# Fitting a helical minibinder to a STAS/SEC14 domain protein

This site poses a problem of mixed chemistry. Its helices present leucine, methionine and alanine right beside arginine, asparagine and histidine, so a binder has to cover nonpolar surface without stranding the polar groups next to it. The target is a STAS/SEC14 domain-containing protein from Chondromyces apiculatus, possibly a single domain of it, and the binder is a 63-residue minibinder. Every structure and outcome here is a computed prediction, with no laboratory measurement behind it.

Target sequence: MEQTKLEAEGSPDRLTSPPPGPNYTLEERIGAHRVWLFPPDLVELQIRGDLSAPEMARLGSIFRRLSGELPWMLLSVDITHLGDLPASTRRTAAHQGHLALFAGCVMWGGSFMQRVLATMVWNAVRLLGQSHPMPPVTVVSTQAEAHAFLDTQRARRQA

Starting binder: MNVDIKKLRKDIRIVLKQAGIKTDEQAEVMLKQLGEVSDDPELFAVIREEFLSVLREVNAERA

Co-folded model of the target and the binder:
């Protein structure tokens, strides 16, 4: 009897890790956090623990570098292990315009409280970032739902 | 100051829906958090006024 689904669900690291397979072309560590690029357009961010303002700024630098290399890109953020987002971190995110670099952004995983915490960043960008366009964004429960949302953005962009 | 009020009110409705904000007390929590990261007091004052105004409109629509 095949138990592939149960084995995957029984390993949180497998469920919160990048998509299966060795097809990423970038992997960066920022403290305990990780960023992968899965060609042609997918940036996966895994947050583990507190996210400091210097770490958010470094994420922004990575995103800006990738935006110079890719014609467009999408962001998927695993917040399952999200810790605190201090006001200084939220300020950095709101004023740096990092979300405008993406054609679509999704956060997934996490508890209700983690999702509330994470959306404070998007609320700050949306309401305070008058000079920074806001891409389509959403928060969902699972990685599969996140990828479905991003596929919708791909479909809207097809030539 | 050049704030697009129509866009701001639309964005506030999105925030109210996504965050599940229904009461003035819940709105004040969000507004405090926004104030902590704002670098433009005049813009924030406009956002605050419009936020509470939109909340009252949304609540009146539910009644």
């Amino acid at each position: 009897m095949e138990q592939t689904k149960l084995e995957a669900e029984g390993s949180p690291d497998r469920l919160t890790s990048p998509p299966p397979g060795p097809n990423y072309t970038l992997e960066e560590r920022i403290g305990a956090h990780r960023v992968w690029l899965f060609p042609p357009d997918l940036v996966e961010l895994q947050i583990r623990g507190d996210l400091s303002a210097p770490e958010m700024a470094r994420l922004g630098s990575i995103f800006r570098r990738l935006s110079g290399e890719l014609p467009w890109m999408l962001l998927s953020v695993d917040i399952t292990h999200l810790g605190d987002l201090p006001a200084s971190t939220r300020r950095t995110a709101a004023h740096q315009g990092h979300l405008a670099l993406f054609a679509g952004c999704v956060m997934w995983g996490g508890s209700f409280m983690q999702r509330v915490l994470a959306t404070m960043v998007w609320n700050a960008v949306r309401l305070l970032g008058q000079s920074h366009p806001m891409p389509p964004v959403t928060v969902v429960s699972t990685q599969a739902e996140a990828h479905a949302f991003l596929d919708t953005q791909r479909a809207r962009r097809q030539a | 100051m050049n704030v697009d009020i129509k866009k701001l009110r639309k964005d506030i409705r999105i925030v109210l829906k996504q965050a599940g904000i229904k009461t003035d007390e819940q709105a004040e929590v969000m507004l405090k958090q926004l104030g902590e990261v704002s670098d433009d007091p005049e813009l924030f004052a406009v956002i605050r006024e419009e936020f509470l105004s939109v909340l009252r409109e949304v609540n009146a629509e539910r009644a």

In the starting model, the binder's first helix lays D11 and I14 against target R126, and V15 against N123 and L127. From its second helix, M30 meets N123, Q33 meets M120 and L34 meets L128, while E36 and V37 engage the target around R90 and R91. Binder S38 and I47 also rest on L128, and F51 on L127. Each candidate is compared with the parent, the best design up to that point.

## M to E at position 30 and V to Y at position 37

The interaction made by this candidate is predicted to lose strength against the parent. Both mutations lie in the binder's second helix, where M30 packs against target N123 and V37 sits against A87, R90 and R91. The candidate has no reliable docked arrangement, so its new contacts cannot be read. A charge at position 30 or a large ring at 37 could each disturb the fit, and the pair does not tell us which matters.

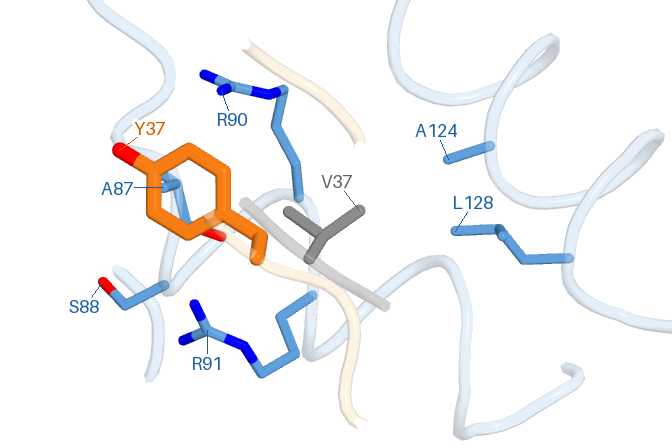
V to Y at position 37, overlaid on the parent's pose near target A87, R90 and R91, with the old side chain gray, the new one orange and target residues blue. Dashes in these pictures mark polar contacts in a single prediction; some don't hold up in repeat predictions, and the text doesn't count them.

## V to T at position 3 and D to L at position 11

These mutations are thought to leave the binder much less able to bind the target. Binder V3, in the N-terminal loop, has no persistent contact, while D11 in the first helix lies against target R126. The model cannot place the candidate with confidence. Removing a carboxylate beside an arginine is a plausible cost, but it cannot be separated from the change at position 3.

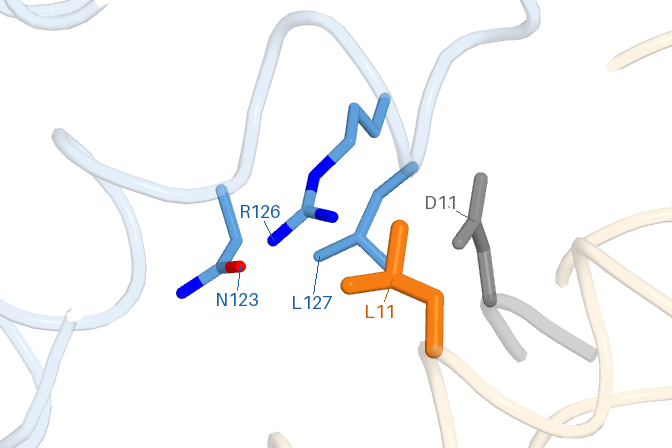
D to L at position 11, with target N123, R126 and L127.

## Q to I at position 33 and E to F at position 36

For this pair in the second helix, predicted binding is far lower. In the parent, Q33 rests on target M120, and E36 forms a salt bridge with R90 and a backbone hydrogen bond with R91. No dependable pose emerges afterward. Phenylalanine cannot replace the ion pair, which may be part of the cost, though the isoleucine could contribute too.

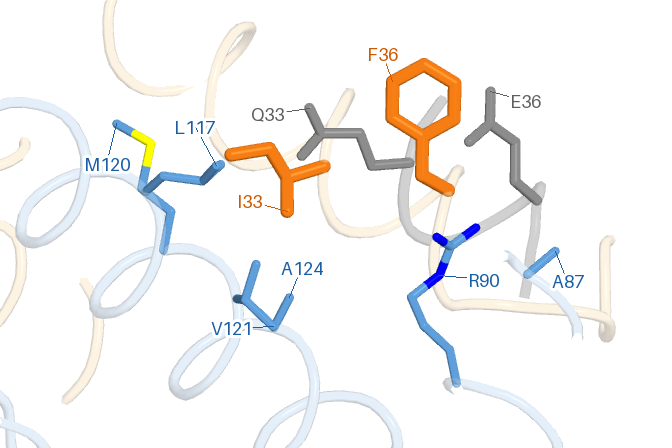
Q to I at position 33 and E to F at position 36, with target residues including A87, R90 and M120.

## A to E at position 19 and D to E at position 39

When these two glutamates are introduced, predicted binding improves. Neither original residue holds a lasting contact with the target. Now E19, in the binder's first helix, hydrogen-bonds to target N123, and E39, in the loop after the second helix, packs against R91 and H95.

Reach is a likely explanation. Glutamate extends well beyond alanine, and it carries aspartate's charge on a chain one methylene longer. The gain belongs to the pair, and both mutations are carried into the new parent.

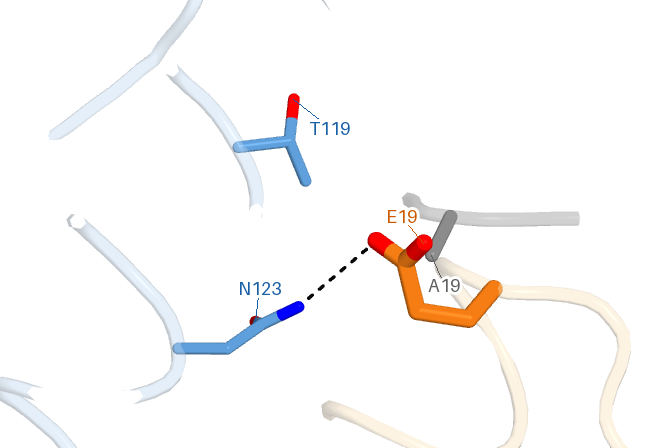
A to E at position 19, with target T119 and N123.

## E to W at position 36

The interaction is predicted to lose a great deal of strength with this mutation. Binder E36 pairs with target R90 and makes a backbone hydrogen bond with R91, whereas the tryptophan candidate has no convincing placement. Here the position is tested alone, and the result agrees with the earlier candidate carrying phenylalanine. I infer that an aromatic ring is a poor substitute beside these arginines, whether through lost charge or added bulk.

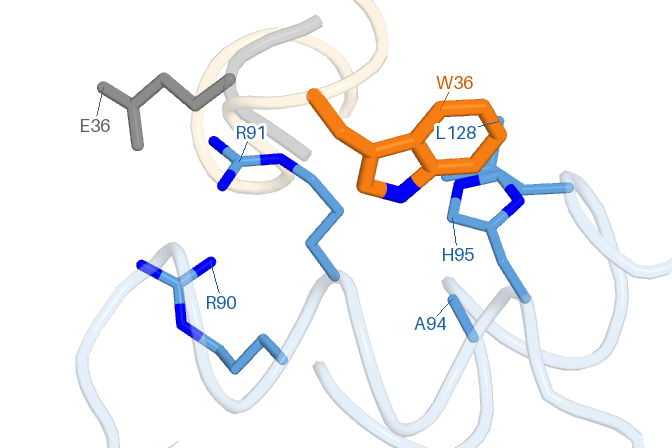
E to W at position 36, overlaid on the parent's pose near target R90, R91 and H95.

## E to Q at position 19

This mutation is expected to leave the binder less able to bind. The hydrogen bond from binder E19 to target N123 gives way to glancing contacts with T119 and N123. Glutamine is about the same size but neutral, and may be a weaker partner for the asparagine amide. That could contribute to the decline, although one substitution does not establish that the bond is indispensable.

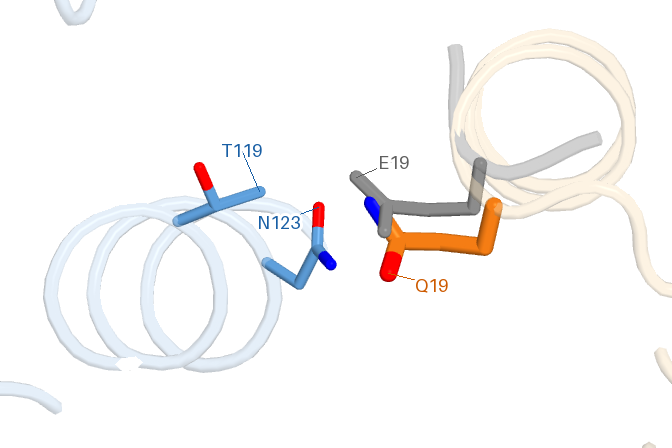
E to Q at position 19, with target T119 and N123.

## D to H at position 4

For this candidate, computed binding is far lower. Binder D4 sits in the N-terminal loop and only grazes target Q130, yet with histidine there the complex cannot be modelled confidently. So light a contact does not explain the loss. Aspartate often caps the start of a helix, so an effect on the binder's own structure is conceivable.

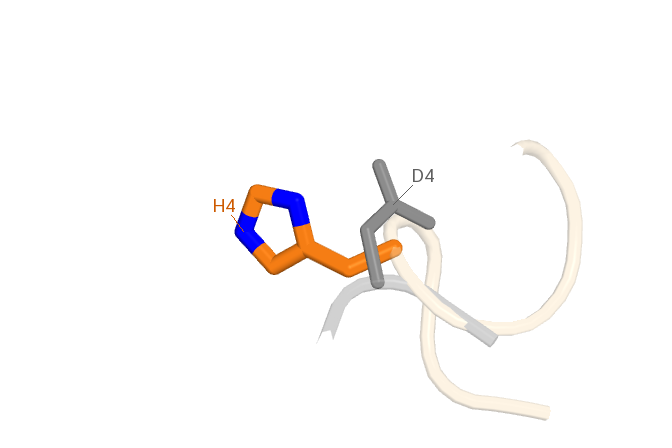
D to H at position 4, overlaid on the parent's pose, with no target residue near enough to draw.

## V to T at position 3

When threonine is introduced by itself, predicted binding declines sharply. In this parent, V3 just brushes target Q130, and exchanging a methyl for a hydroxyl leaves no trustworthy pose. Again, the contacts offer little explanation. The result does change our reading of the earlier pairing with leucine at position 11, since the threonine alone might have caused that loss.

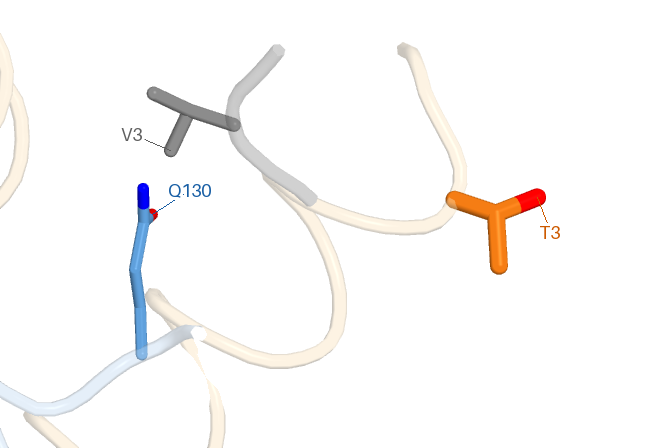
V to T at position 3, overlaid on the parent's pose beside target Q130.

## D to N at position 11 and E to S at position 19

The interaction made by this candidate is predicted to keep roughly the parent's strength, and the parent is retained. In the first helix, N11 packs on target R126 just as D11 does, which suggests that shape and polarity may suffice there. The short S19 loses the hydrogen bond to N123 and finds no regular contact.

This is surprising after the glutamine result. Either the change at position 11 compensates, or the bond from position 19 matters less than it seemed to.

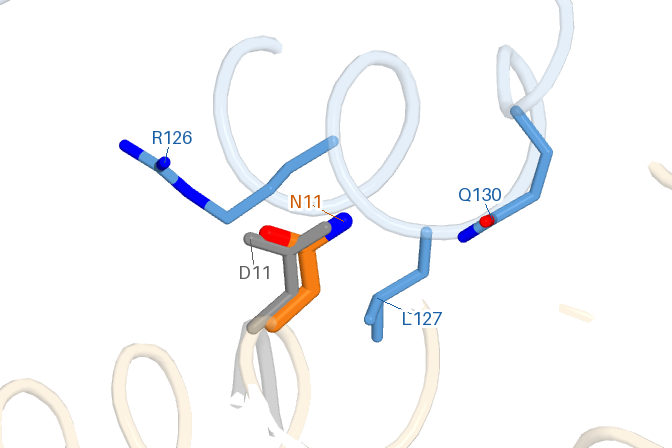
D to N at position 11, with target R126, L127 and Q130.

## S to N at position 38

This mutation is thought to make the binder less able to bind. Binder S38, in the loop after the second helix, lightly touches target H95 and L128, and N38 keeps only the faint contact with L128. The larger amide may fit this turn less comfortably, though such marginal contacts are thin evidence.

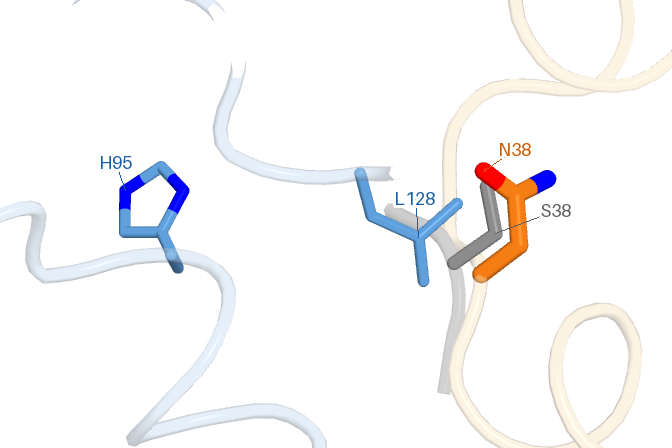
S to N at position 38, with target H95 and L128.

## V to Q at position 3 and V to D at position 37

For these mutations, predicted binding is much lower, and the binder has no well-defined position on the target. Binder V3 is peripheral, skimming Q130. V37 is closely engaged, packing against target A87, R90, R91 and L128 and making a backbone hydrogen bond with H95.

Aspartate might look attractive near arginines, but valine probably uses their aliphatic stems and the adjacent leucine, where a carboxylate would be costly to bury. Position 3 is already known to be sensitive, however, so the loss cannot be assigned to position 37.

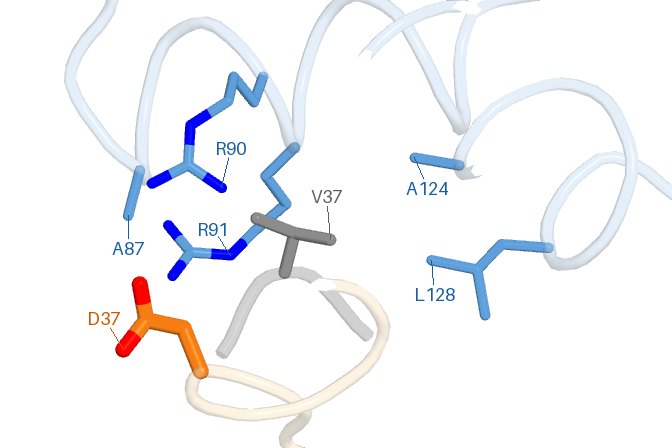
V to D at position 37, overlaid on the parent's pose among target A87, R90, R91 and L128.

## Q to D at position 18

When this aspartate is introduced, predicted binding improves greatly. Q18, in the binder's first helix, makes only fleeting contact with target N123 and R126. D18 packs against T119, hydrogen-bonds to N123 and forms a salt bridge with R126. Elsewhere, binder Q33 loses its packing on M120, evidently an affordable price.

The short side chain appears to hold its carboxylate where both the asparagine and the arginine can use it. This candidate becomes the parent, with D18 added to E19 and E39.

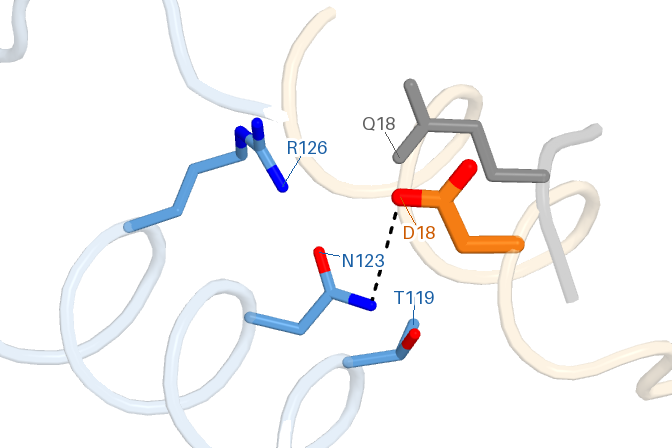
Q to D at position 18, with target T119, N123 and R126.

## D to S at position 18 and E to P at position 19

The modelled interaction loses much of its strength with this pair. In the parent, D18 engages target T119, N123 and R126, while E19 packs on M120 and hydrogen-bonds to N123. Both replacements merely graze T119. The binder shifts on the target, and its M30 comes to rest against N123.

Serine lacks aspartate's charge and reach, and proline can disrupt a helix because it has no backbone amide hydrogen. Either could help undo the polar network.

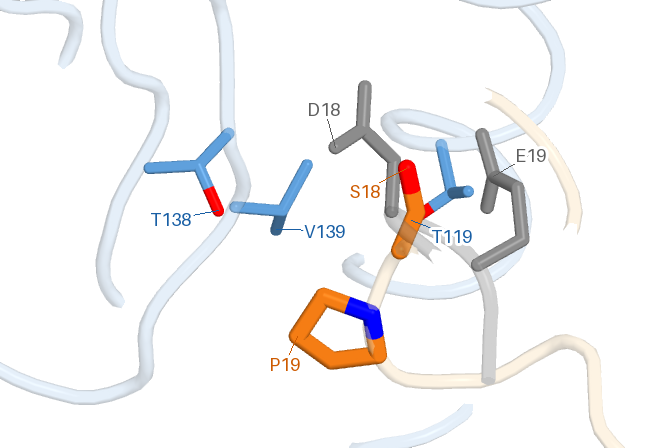
D to S at position 18 and E to P at position 19, with the old binder overlaid on the new pose and target T119, T138 and V139 drawn.

## V to I at position 46

This mutation is expected to leave the binder less able to bind. Position 46 lies in the third helix, and neither residue makes a sustained contact with the target. The interface therefore gives no explanation, though the extra carbon might alter packing within the binder.

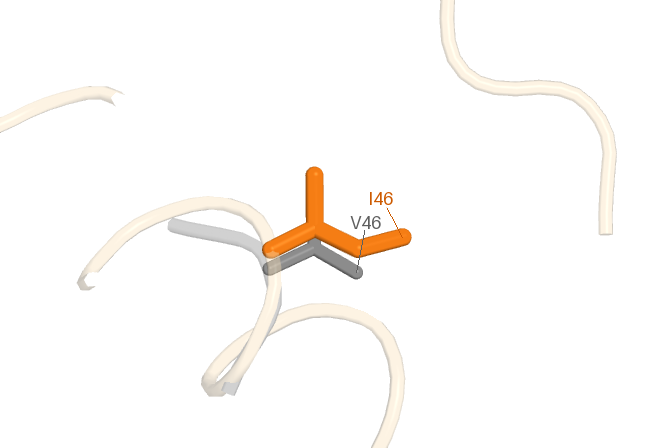
V to I at position 46, with no target residue close enough to show.

## K to Q at position 7 and I to Q at position 14

For these two mutations in the first helix, computed binding is far lower. Binder K7 only brushes target Q130, while I14 packs against R126, and the candidate cannot be docked with any certainty. Isoleucine may support the arginine's hydrocarbon stem in a way that glutamine cannot, but the loss of the lysine remains a possible contributor.

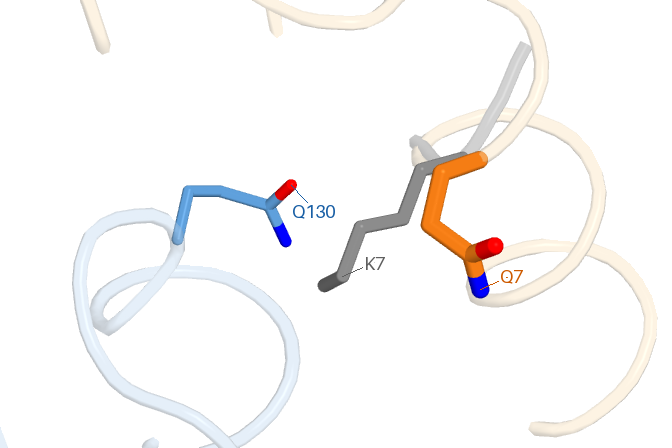
K to Q at position 7, overlaid on the parent's pose beside target Q130.

## M to Y at position 30

When tyrosine is introduced into the second helix, predicted binding improves. In this parent, M30 makes only light contact with target N123. Y30 also touches lightly, but spreads across N123, A124 and L127, and binder I47 gains packing against L127. The broad ring may fill out this mixed surface and help seat the neighbouring hydrophobic residues. The mutation is kept.

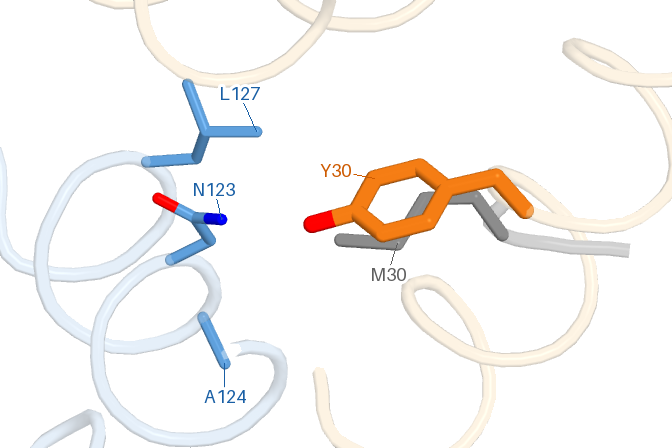
M to Y at position 30, with target N123, A124 and L127.

## The resulting design

The tyrosine candidate is the best of the run, with a confidently modelled interface and predicted binding far above that of the start. It carries Q to D at position 18, A to E at position 19, M to Y at position 30 and D to E at position 39.

Final binder: MNVDIKKLRKDIRIVLKDEGIKTDEQAEVYLKQLGEVSEDPELFAVIREEFLSVLREVNAERA

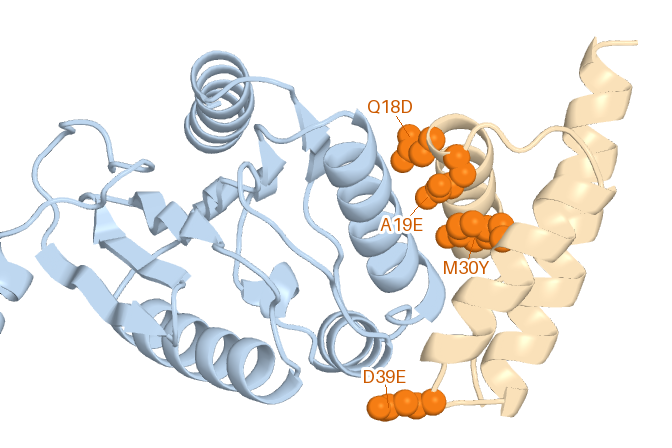
The whole final complex, with the target pale blue, the binder pale orange and the side chains that differ from the start as orange spheres.

## What this target wants from a binder

The predictions favor a nonpolar centre over target L127 and L128, supplied by binder V15, L34, V37, L43, I47 and F51, with Y30 alongside. Binder I14 lies against target R126, and L8 against Q130.

Around that centre, they favor acidic side chains of suitable length. The clearest case is binder D18, which packs on target T119 and hydrogen-bonds to N123. Binder E19 reaches M120 and N123, and E39 meets R91 and H95, although their individual contributions are less certain. Position 11 appears to accept aspartate or asparagine, and the backbones of E36, V37 and E39 hydrogen-bond to R91 or H95. The salt bridges seen earlier from D18 and E36 are absent from the final model, so neither should be treated as a fixed requirement.

The predictions disfavor aromatic residues at position 36, glutamine at 19 and asparagine in place of the small S38. Paired mutations also suggest avoiding proline at 19 and polar or bulky replacements for V37, and keeping position 14 nonpolar. Finally, they favor leaving V3, D4 and V46 alone, since changes there lower predicted binding even though these residues have little or no contact with the target.